The target is an endonuclease domain-containing protein from an unclassified Mesorhizobium, possibly just one domain of it.

Target sequence: MRGAIEGLHARKQAPIGPYVADFVLHEKNLVIEVDGEHHFTPEQMEKDRTRDAWFGRQGYRVLRFSTGGLANSFDGCIEEILGEVGVM

Starting minibinder: MSKSSRSSEALEELVRIITEEIEAKFEKGEERLDEMIEERAKKADPKERERLEKLKEILFALADDASEKFKEEMKELVKEALKALEEAQ

The predicted pose of the binder on its target:
């Protein structure tokens, strides 16, 4: 069990308060959200803003990627995640 | 050949092309991820190597999940577009 304390732990579809996060890196209070390509309506974007603000008030940082963004700009998305977790 | 049969074959082919393209993009991404982690691991002490290996596992899981989600979304998008076109006269 001690390796788990010193390592990174991820939970897919993690319930946090009123929401379910796609991925959570607990040691970094980092939420990673992967949005579908149908995600970009004004209504959905407002829901995201409300959700992300709530996470922020709880001490989480939120990185949000689209499925297409990950497919087409993979290196950049990974570099952003590595930066947030402090890997150089 | 009925029009319905030709439309079904066209749908299947379009979906196949799109899903194969998505799979190829994520496969390339995962190969790049291996390289990015290995480059860092060469400069890392044993504790950081362990952390990097765990991070790689997490990021592979994220990439796999994104790939499956993207493929399913494209299948649904193509299906809905064709349905809408068939209903519009």
């Amino acid at each position: 069990m001690r390796g788990a304390i010193e390592g990174l732990h991820a939970r897919k579809q993690a319930p946090i308060g009123p929401y379910v996060a796609d991925f959570v890196l607990h040691e970094k209070n980092l939420v990673i959200e992967v949005d579908g390509e149908h995600h970009f309506t004004p209504e959905q974007m407002e829901k995201d803003r409300t959700r992300d603000a709530w996470f922020g008030r709880q001490g989480y940082r939120v990185l949000r990627f689209s499925t297409g963004g990950l497919a087409n700009s993979f290196d950049g998305c990974i570099e952003e995640i590595l930066g947030e977790v402090g890997v150089m | 050949m009925s029009k319905s049969s030709r439309s079904s074959e066209a749908l299947e082919e379009l979906v196949r092309i799109i899903t194969e393209e998505i799979e190829a993009k994520f496969e390339k991404g995962e190969e790049r991820l291996d390289e990015m982690i290995e480059e860092r691991a060469k400069k890392a002490d044993p504790k950081e190597r362990e952390r990097l290996e765990k991070l790689k596992e997490i990021l592979f899981a994220l990439a796999d999940d994104a790939s499956e989600k993207f493929k399913e979304e494209m299948k649904e998008l193509v299906k809905e577009a064709l349905k809408a076109l068939e209903e519009a006269q």

Every structure and outcome here comes from a prediction model, and none was measured in an assay.

The first step is Phe26Gln, in the binder's first helix, where the phenylalanine rests against the target's Leu70, Ala71 and Phe74. The variant is predicted to bind far more weakly than the starting design. The model finds no reliable placement for it, probably because a polar amide is a poor substitute for a ring on this hydrophobic patch.

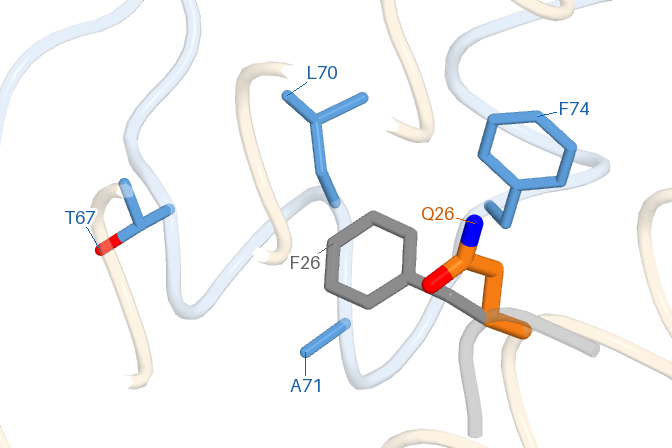
Phe26Gln near the target's Leu70, Ala71 and Phe74, with the old side chain gray, the new one orange and target residues blue. These views use one predicted model apiece and draw its polar contacts as dashes; the text follows the consensus of the predictions, so the two can differ.

Leu77Ile alters a residue in the second helix that touches the target's His38. Predicted binding is about the same, and the starting design stays. Isoleucine keeps that contact, so either shape seems to serve.

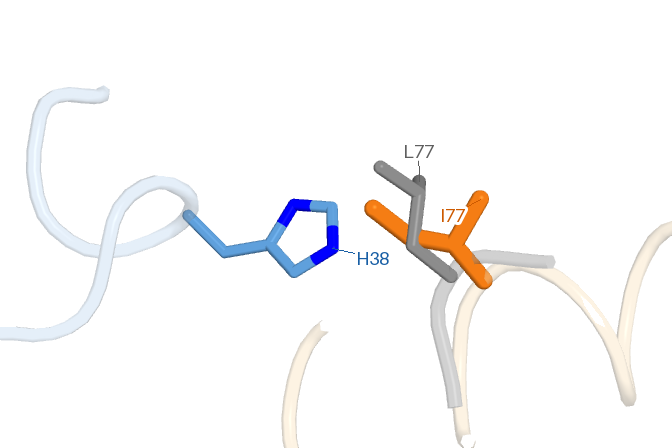
Leu77Ile beside the target's His38.

Glu73Asp shortens an acidic side chain on the same helix. The glutamate lies against the target's Gly36 and His38 and hydrogen-bonds to Thr67 and the backbone of Glu37. This variant is predicted to bind more tightly and becomes the best design so far. Aspartate gives up Thr67 and Gly36 but keeps the backbone bond and nestles against Glu37 and His38. A shorter, less flexible side chain may hold this target loop at less cost.

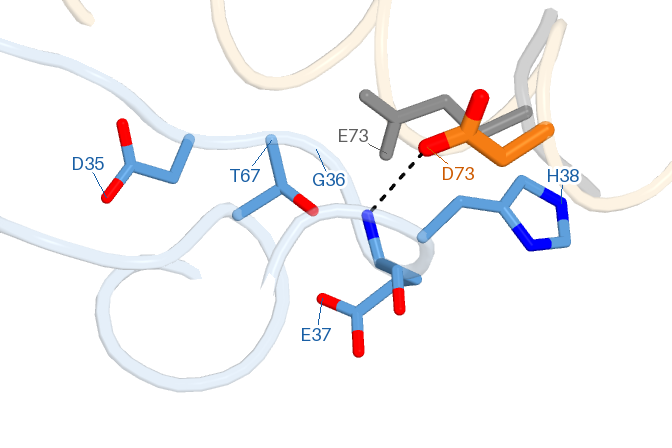
Glu73Asp with the target's Gly36, Glu37, His38 and Thr67.

With Asp73 carried forward, Glu57Lys reverses a charge in the second helix that has no lasting contact with the target. Predicted binding holds level, and the replacement is not kept. Lysine finds no steady partner either, which likely explains the indifference.

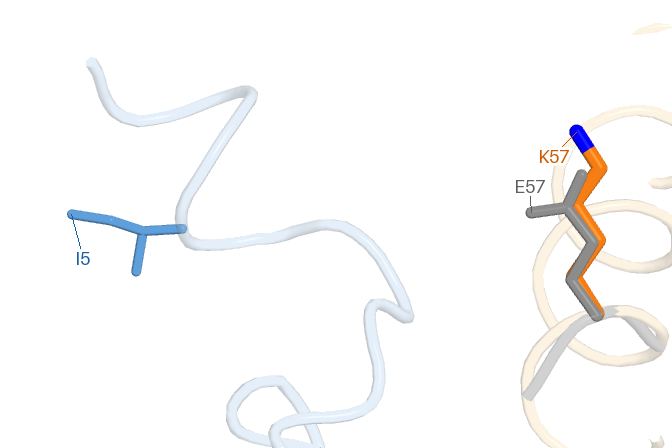
Glu57Lys and the target's Ile5.

The next step pairs Lys25Glu with Leu52Lys. In the first helix, Lys25 touches the target's Ala71 and hydrogen-bonds to Asn72; in the second, Leu52 leans on the target's Val87. By the model, the pair is far less likely to bind than the best design so far, and no dependable complex emerges. Glutamate may be unwelcome on a target helix that carries acidic residues, or lysine may spoil a hydrophobic contact, but the effects cannot be separated.

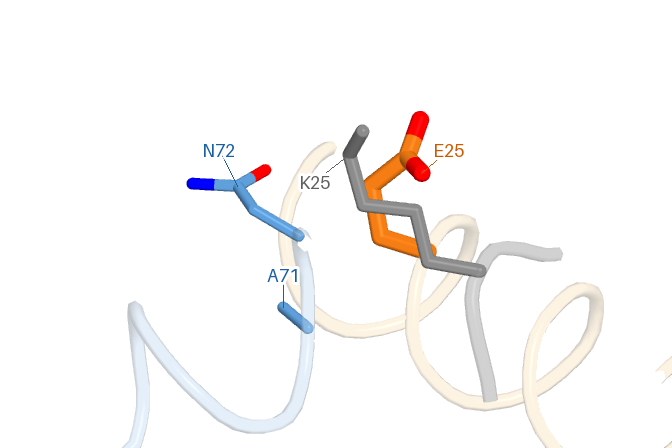
Lys25Glu beside the target's Ala71 and Asn72.

Lys69Asn and Phe70Ser change neighbors in the second helix. Lys69 forms a salt bridge with the target's Asp22, hydrogen-bonds to the backbone of Val34 and touches Thr67, while Phe70 covers the target's Glu37, Thr67, Gly68 and Ala71. Binding is predicted to be much weaker. The model cannot settle on a position for the binder, plausibly because a charge pair and a broad packing surface vanish together.

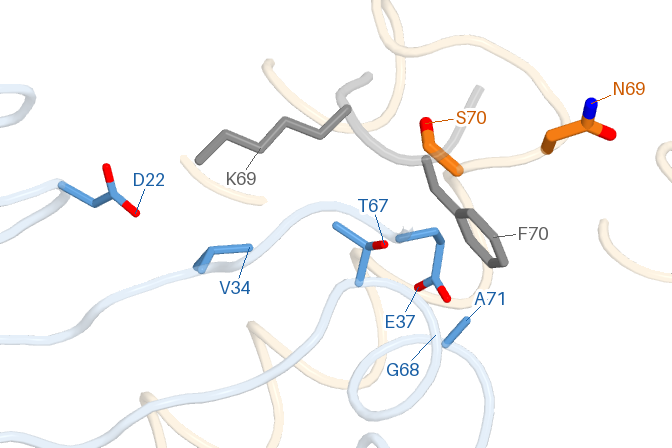
Lys69Asn and Phe70Ser, overlaid on the earlier design's pose, with the target's Asp22, Val34, Glu37, Thr67, Gly68 and Ala71.

Arg32Ser and Arg40Glu replace arginines in the first helix. Arg32 forms a salt bridge with the target's Asp75, and Arg40 forms another with Glu79 while lying along Leu82, Val87 and Met88. This design is far less likely to bind, by the model. Ser32 still hydrogen-bonds to Asp75, but Glu40 touches only Met88, and the binder's Leu33 loses the target's Phe74. This acidic face of the target probably favors positive partners, though neither replacement can be blamed alone.

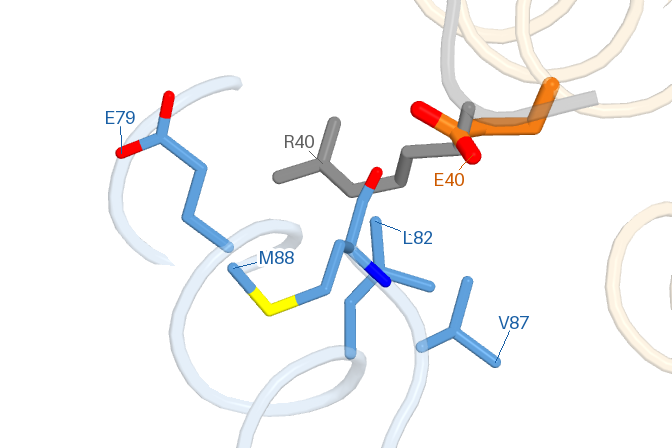
Arg40Glu with the target's Glu79, Leu82, Val87 and Met88.

Leu33Ile comes with Phe70Tyr. Leu33, in the first helix, sits against the target's Phe74, and Phe70 spans the target's Glu37, Thr67, Gly68 and Ala71. The prediction is essentially unchanged, and neither is kept. Tyrosine covers the same residues and isoleucine also reaches the target's Ile78, while the binder's Asp65 loses its salt bridge to the target's Lys12. Both replacements appear to preserve the packing, although small gains and losses could be canceling.

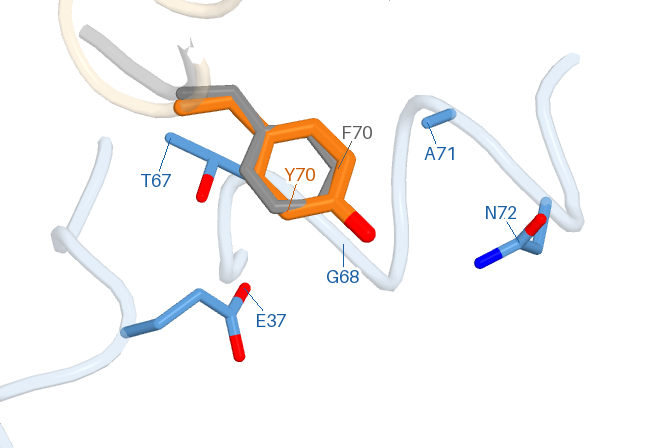
Phe70Tyr over the target's Glu37, Thr67, Gly68 and Ala71.

Lys25Met removes the charge from the residue that touches the target's Ala71 and hydrogen-bonds to Asn72. The variant is predicted to bind about as tightly as the best design so far, which stands. Methionine lies against both residues, suggesting that neither the charge nor the hydrogen bond is essential.

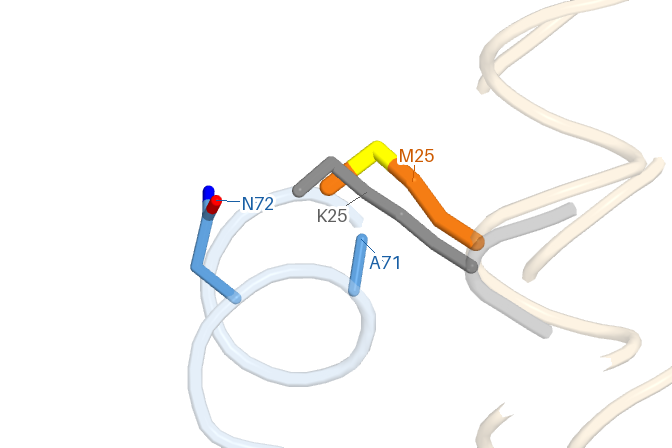
Lys25Met beside the target's Ala71 and Asn72.

Phe26Ile is combined with Glu57Gln, changing the ring on the target's Leu70, Ala71 and Phe74 and a glutamate with no steady partner. Predicted binding is far weaker, with no trustworthy arrangement of the chains. Since position 57 accepted lysine, Ile26 is the likelier cause. Alongside the glutamine result, this suggests that position 26 needs the ring's size or shape as well as its hydrophobicity.

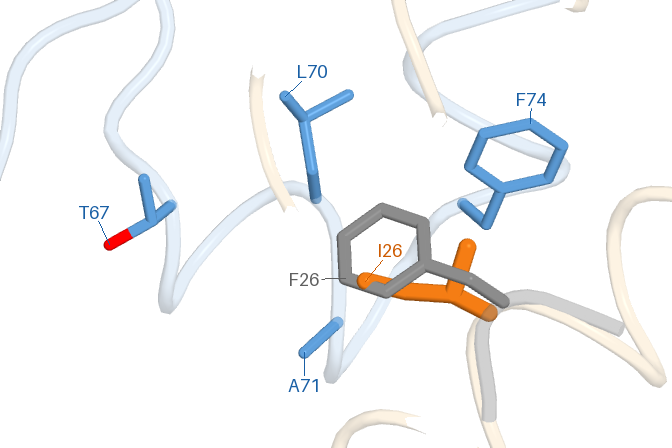
Phe26Ile near the target's Leu70, Ala71 and Phe74.

Leu55Val and Glu57Tyr both lie in the second helix, where Leu55 meets the target's Leu8 and Leu82 and Glu57 has no regular contact. By the model, binding becomes much less likely. Valine only grazes the target's Leu8, Leu82 and Val85, and tyrosine stays unengaged. A gap left by the shorter valine is a plausible cause, though it is not tested alone.

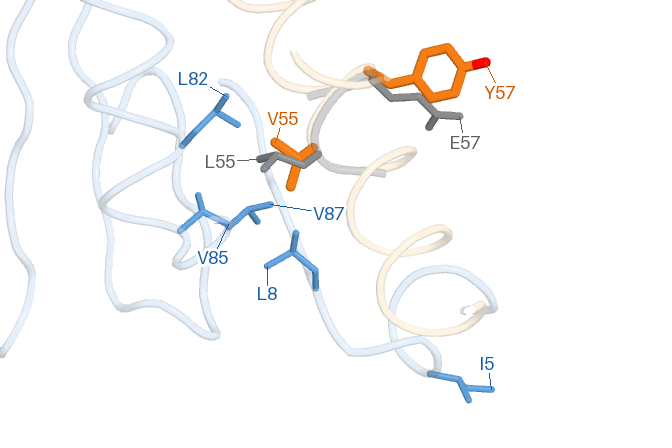
Leu55Val and Glu57Tyr with the target's Ile5, Leu8, Leu82, Val85 and Val87.

Leu59Tyr and Asp65Glu enlarge residues on that same helix. Leu59 fits against the target's Ile78 and Ile81, while Asp65 touches the target's Phe23 and forms a salt bridge with Lys12. The pair is predicted to bind far more weakly, and the binder's placement becomes uncertain. Tyrosine may crowd a hydrophobic site, or the longer acid may sit badly against the target's strands.

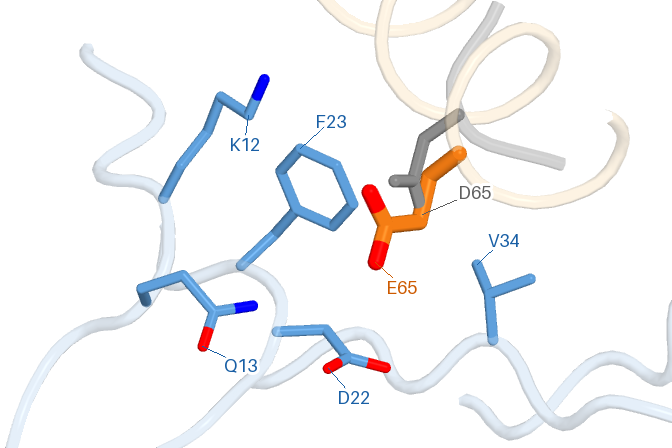
Asp65Glu near the target's Lys12, Asp22 and Phe23.

Gly29Asn adds a side chain in the first helix, where glycine only brushes the target's Phe74. The variant is about as likely to bind, by the model, and is not adopted at this step. Asparagine meets Phe74 and hydrogen-bonds to the backbone of the target's Leu70 and Ala71. However, the binder's Phe26 and Ala63 lose Phe74, so the gains may be offset.

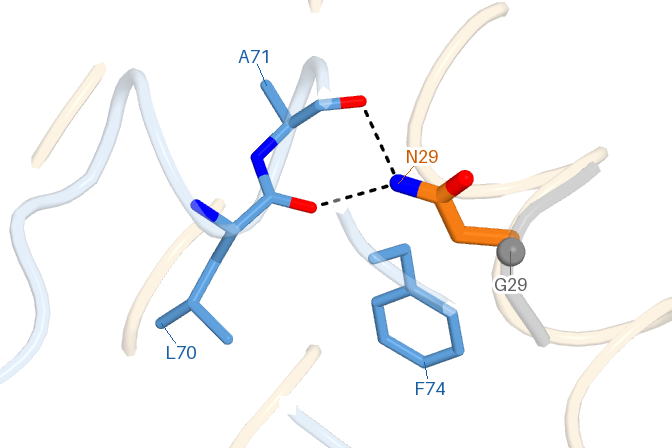
Gly29Asn with the target's Leu70, Ala71 and Phe74.

Leu62Ala and Ala66Gly trim the second helix. Leu62 sits among the target's Phe23, Ile32, Val34 and Leu70, and Ala66 lightly touches Val34, Thr67 and Leu70. The model predicts far weaker binding and offers no convincing complex. Alanine probably leaves a hydrophobic pocket underfilled, and glycine may also loosen the helix.

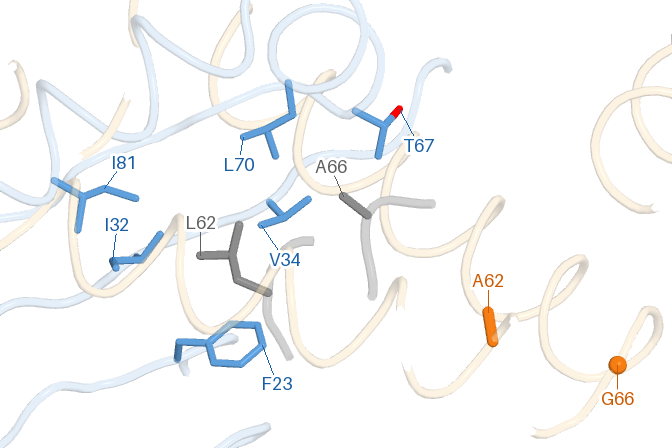
Leu62Ala and Ala66Gly, overlaid on the earlier design's pose, with the target's Phe23, Ile32, Val34, Thr67 and Leu70.

Arg40Gln and Leu62Phe change the arginine paired with the target's Glu79 and the leucine in that pocket. This variant is much less likely to bind, by the model. Gln40 retains only the target's Val87. Phe62 reaches the target's Phe65 and Ile81 but leaves Phe23, while the binder's Leu33 and Leu59 lose the target's Phe74 and Ile78, respectively. The ring may push the helices out of place, but the missing salt bridge could matter as much.

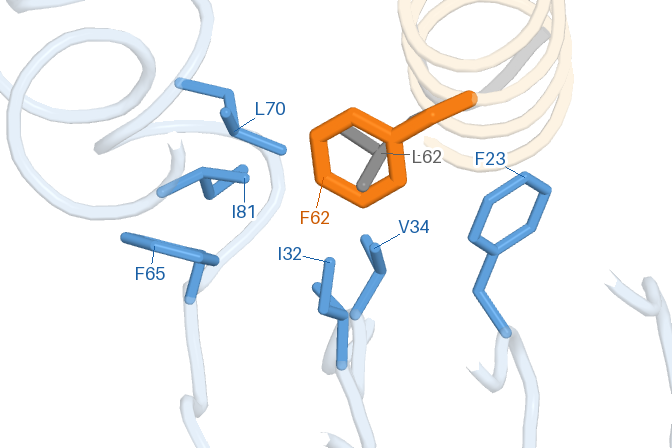
Leu62Phe among the target's Phe23, Ile32, Val34, Phe65, Leu70 and Ile81.

Another step combines Gly29Asn with Leu62Ile, replacing the glycine near the target's Phe74 and the leucine among Phe23, Ile32, Val34 and Leu70. The combination is predicted to bind more tightly and becomes the best design so far. Asn29 makes the same backbone hydrogen bonds as before, and Ile62 rests on the target's Phe23 and Ile32. Because Asn29 alone made no clear difference, isoleucine appears to supply the gain, at least in its company. The contacts do not explain why, since isoleucine touches less of the pocket.

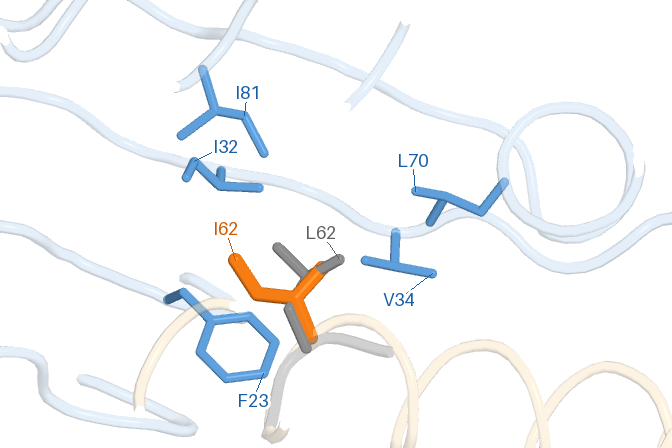
Leu62Ile among the target's Phe23, Ile32, Val34, Leu70 and Ile81.

With Asn29, Ile62 and Asp73 in place, Arg32Gln and Glu50Ala alter the salt bridge to the target's Asp75 and a second-helix residue with no steady contact. The result is predicted to bind more weakly. Gln32 only skims the target's Phe74 and Asp75, and Ala50 finds no partner, making the lost charge pair the likelier cause.

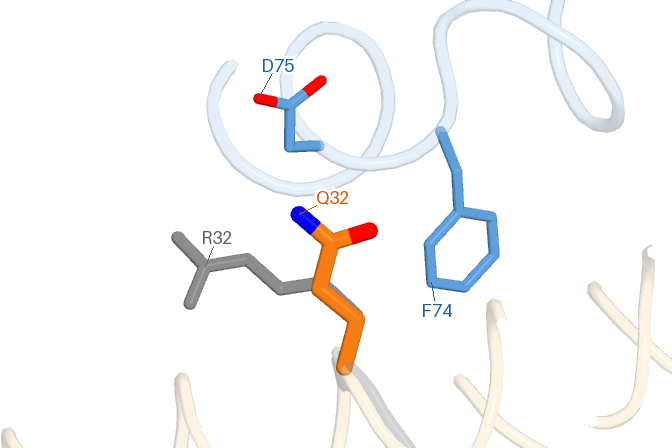
Arg32Gln beside the target's Phe74 and Asp75.

Glu50Gly removes that unengaged glutamate's side chain altogether. Predicted binding stays about the same, and the replacement is not kept. Glycine makes no lasting contact either, and this tolerance supports the inference that position 32 caused the previous drop.

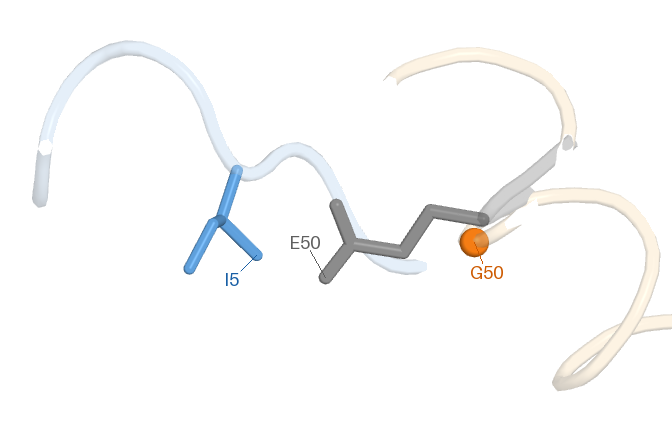
Glu50Gly and the target's Ile5.

Arg40Met replaces an arginine that forms a salt bridge with the target's Glu79, touches Leu82 and Met88, and hydrogen-bonds to the Met88 backbone. By the model, the variant is less likely to bind. Methionine barely reaches the target's Val87, and contacts with the target's Asp75 and Ile78 also thin out along the first helix. Length alone seems insufficient: arginine's charged tip probably anchors this end, consistent with the glutamate and glutamine variants.

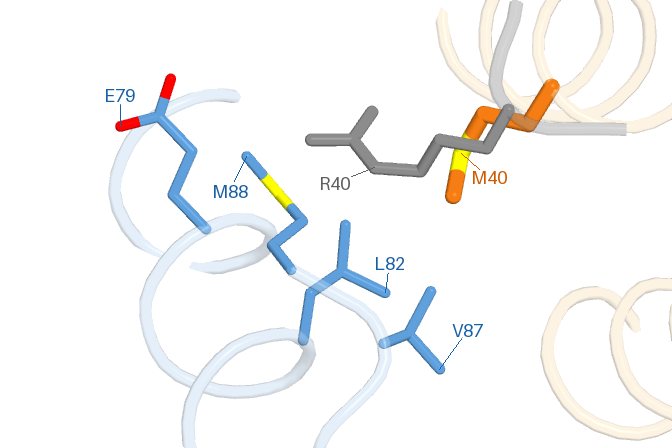
Arg40Met with the target's Glu79, Leu82, Val87 and Met88.

The best design overall carries Gly29Asn, Leu62Ile and Glu73Asp. It is predicted to bind more tightly than the start, and the model is confident in its interface.

Final sequence: MSKSSRSSEALEELVRIITEEIEAKFEKNEERLDEMIEERAKKADPKERERLEKLKEILFAIADDASEKFKEDMKELVKEALKALEEAQ

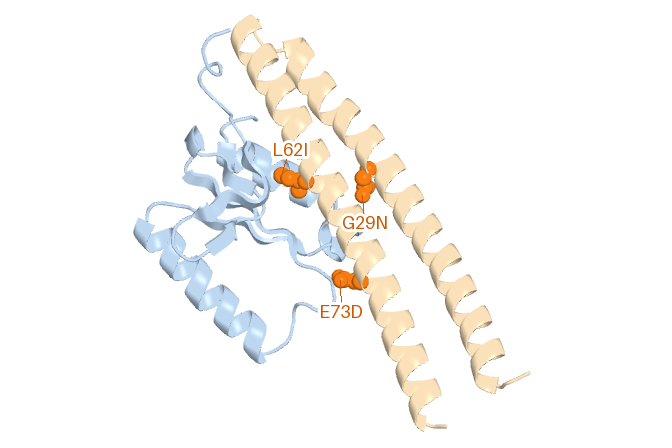
The whole final complex, with the target pale blue, the binder pale orange and the side chains that differ from the start as orange spheres.

The predictions favor a binder that covers this target's hydrophobic surface with closely fitting side chains and pairs charges around it. On the first helix, they favor phenylalanine at 26 against the target's Leu70 and Ala71, and arginines at 32 and 40 facing the target's Asp75 and Glu79. On the second, they favor a medium-sized aliphatic residue at 62, best as isoleucine alongside Asn29, and aspartate at 73 against the backbone of the target's Glu37.

Evidence from paired replacements is less certain, but it supports keeping the binder's Leu52, Leu55 and Leu59 on the hydrophobic surface, Lys69 opposite the target's Asp22, and an aromatic ring at binder position 70. Binder positions 50 and 57 appear more forgiving, while 25 accepts methionine and 77 isoleucine. The predictions argue against removing the arginines' charge, losing the ring at 26, or making the well-packed hydrophobic residues smaller, bulkier or polar.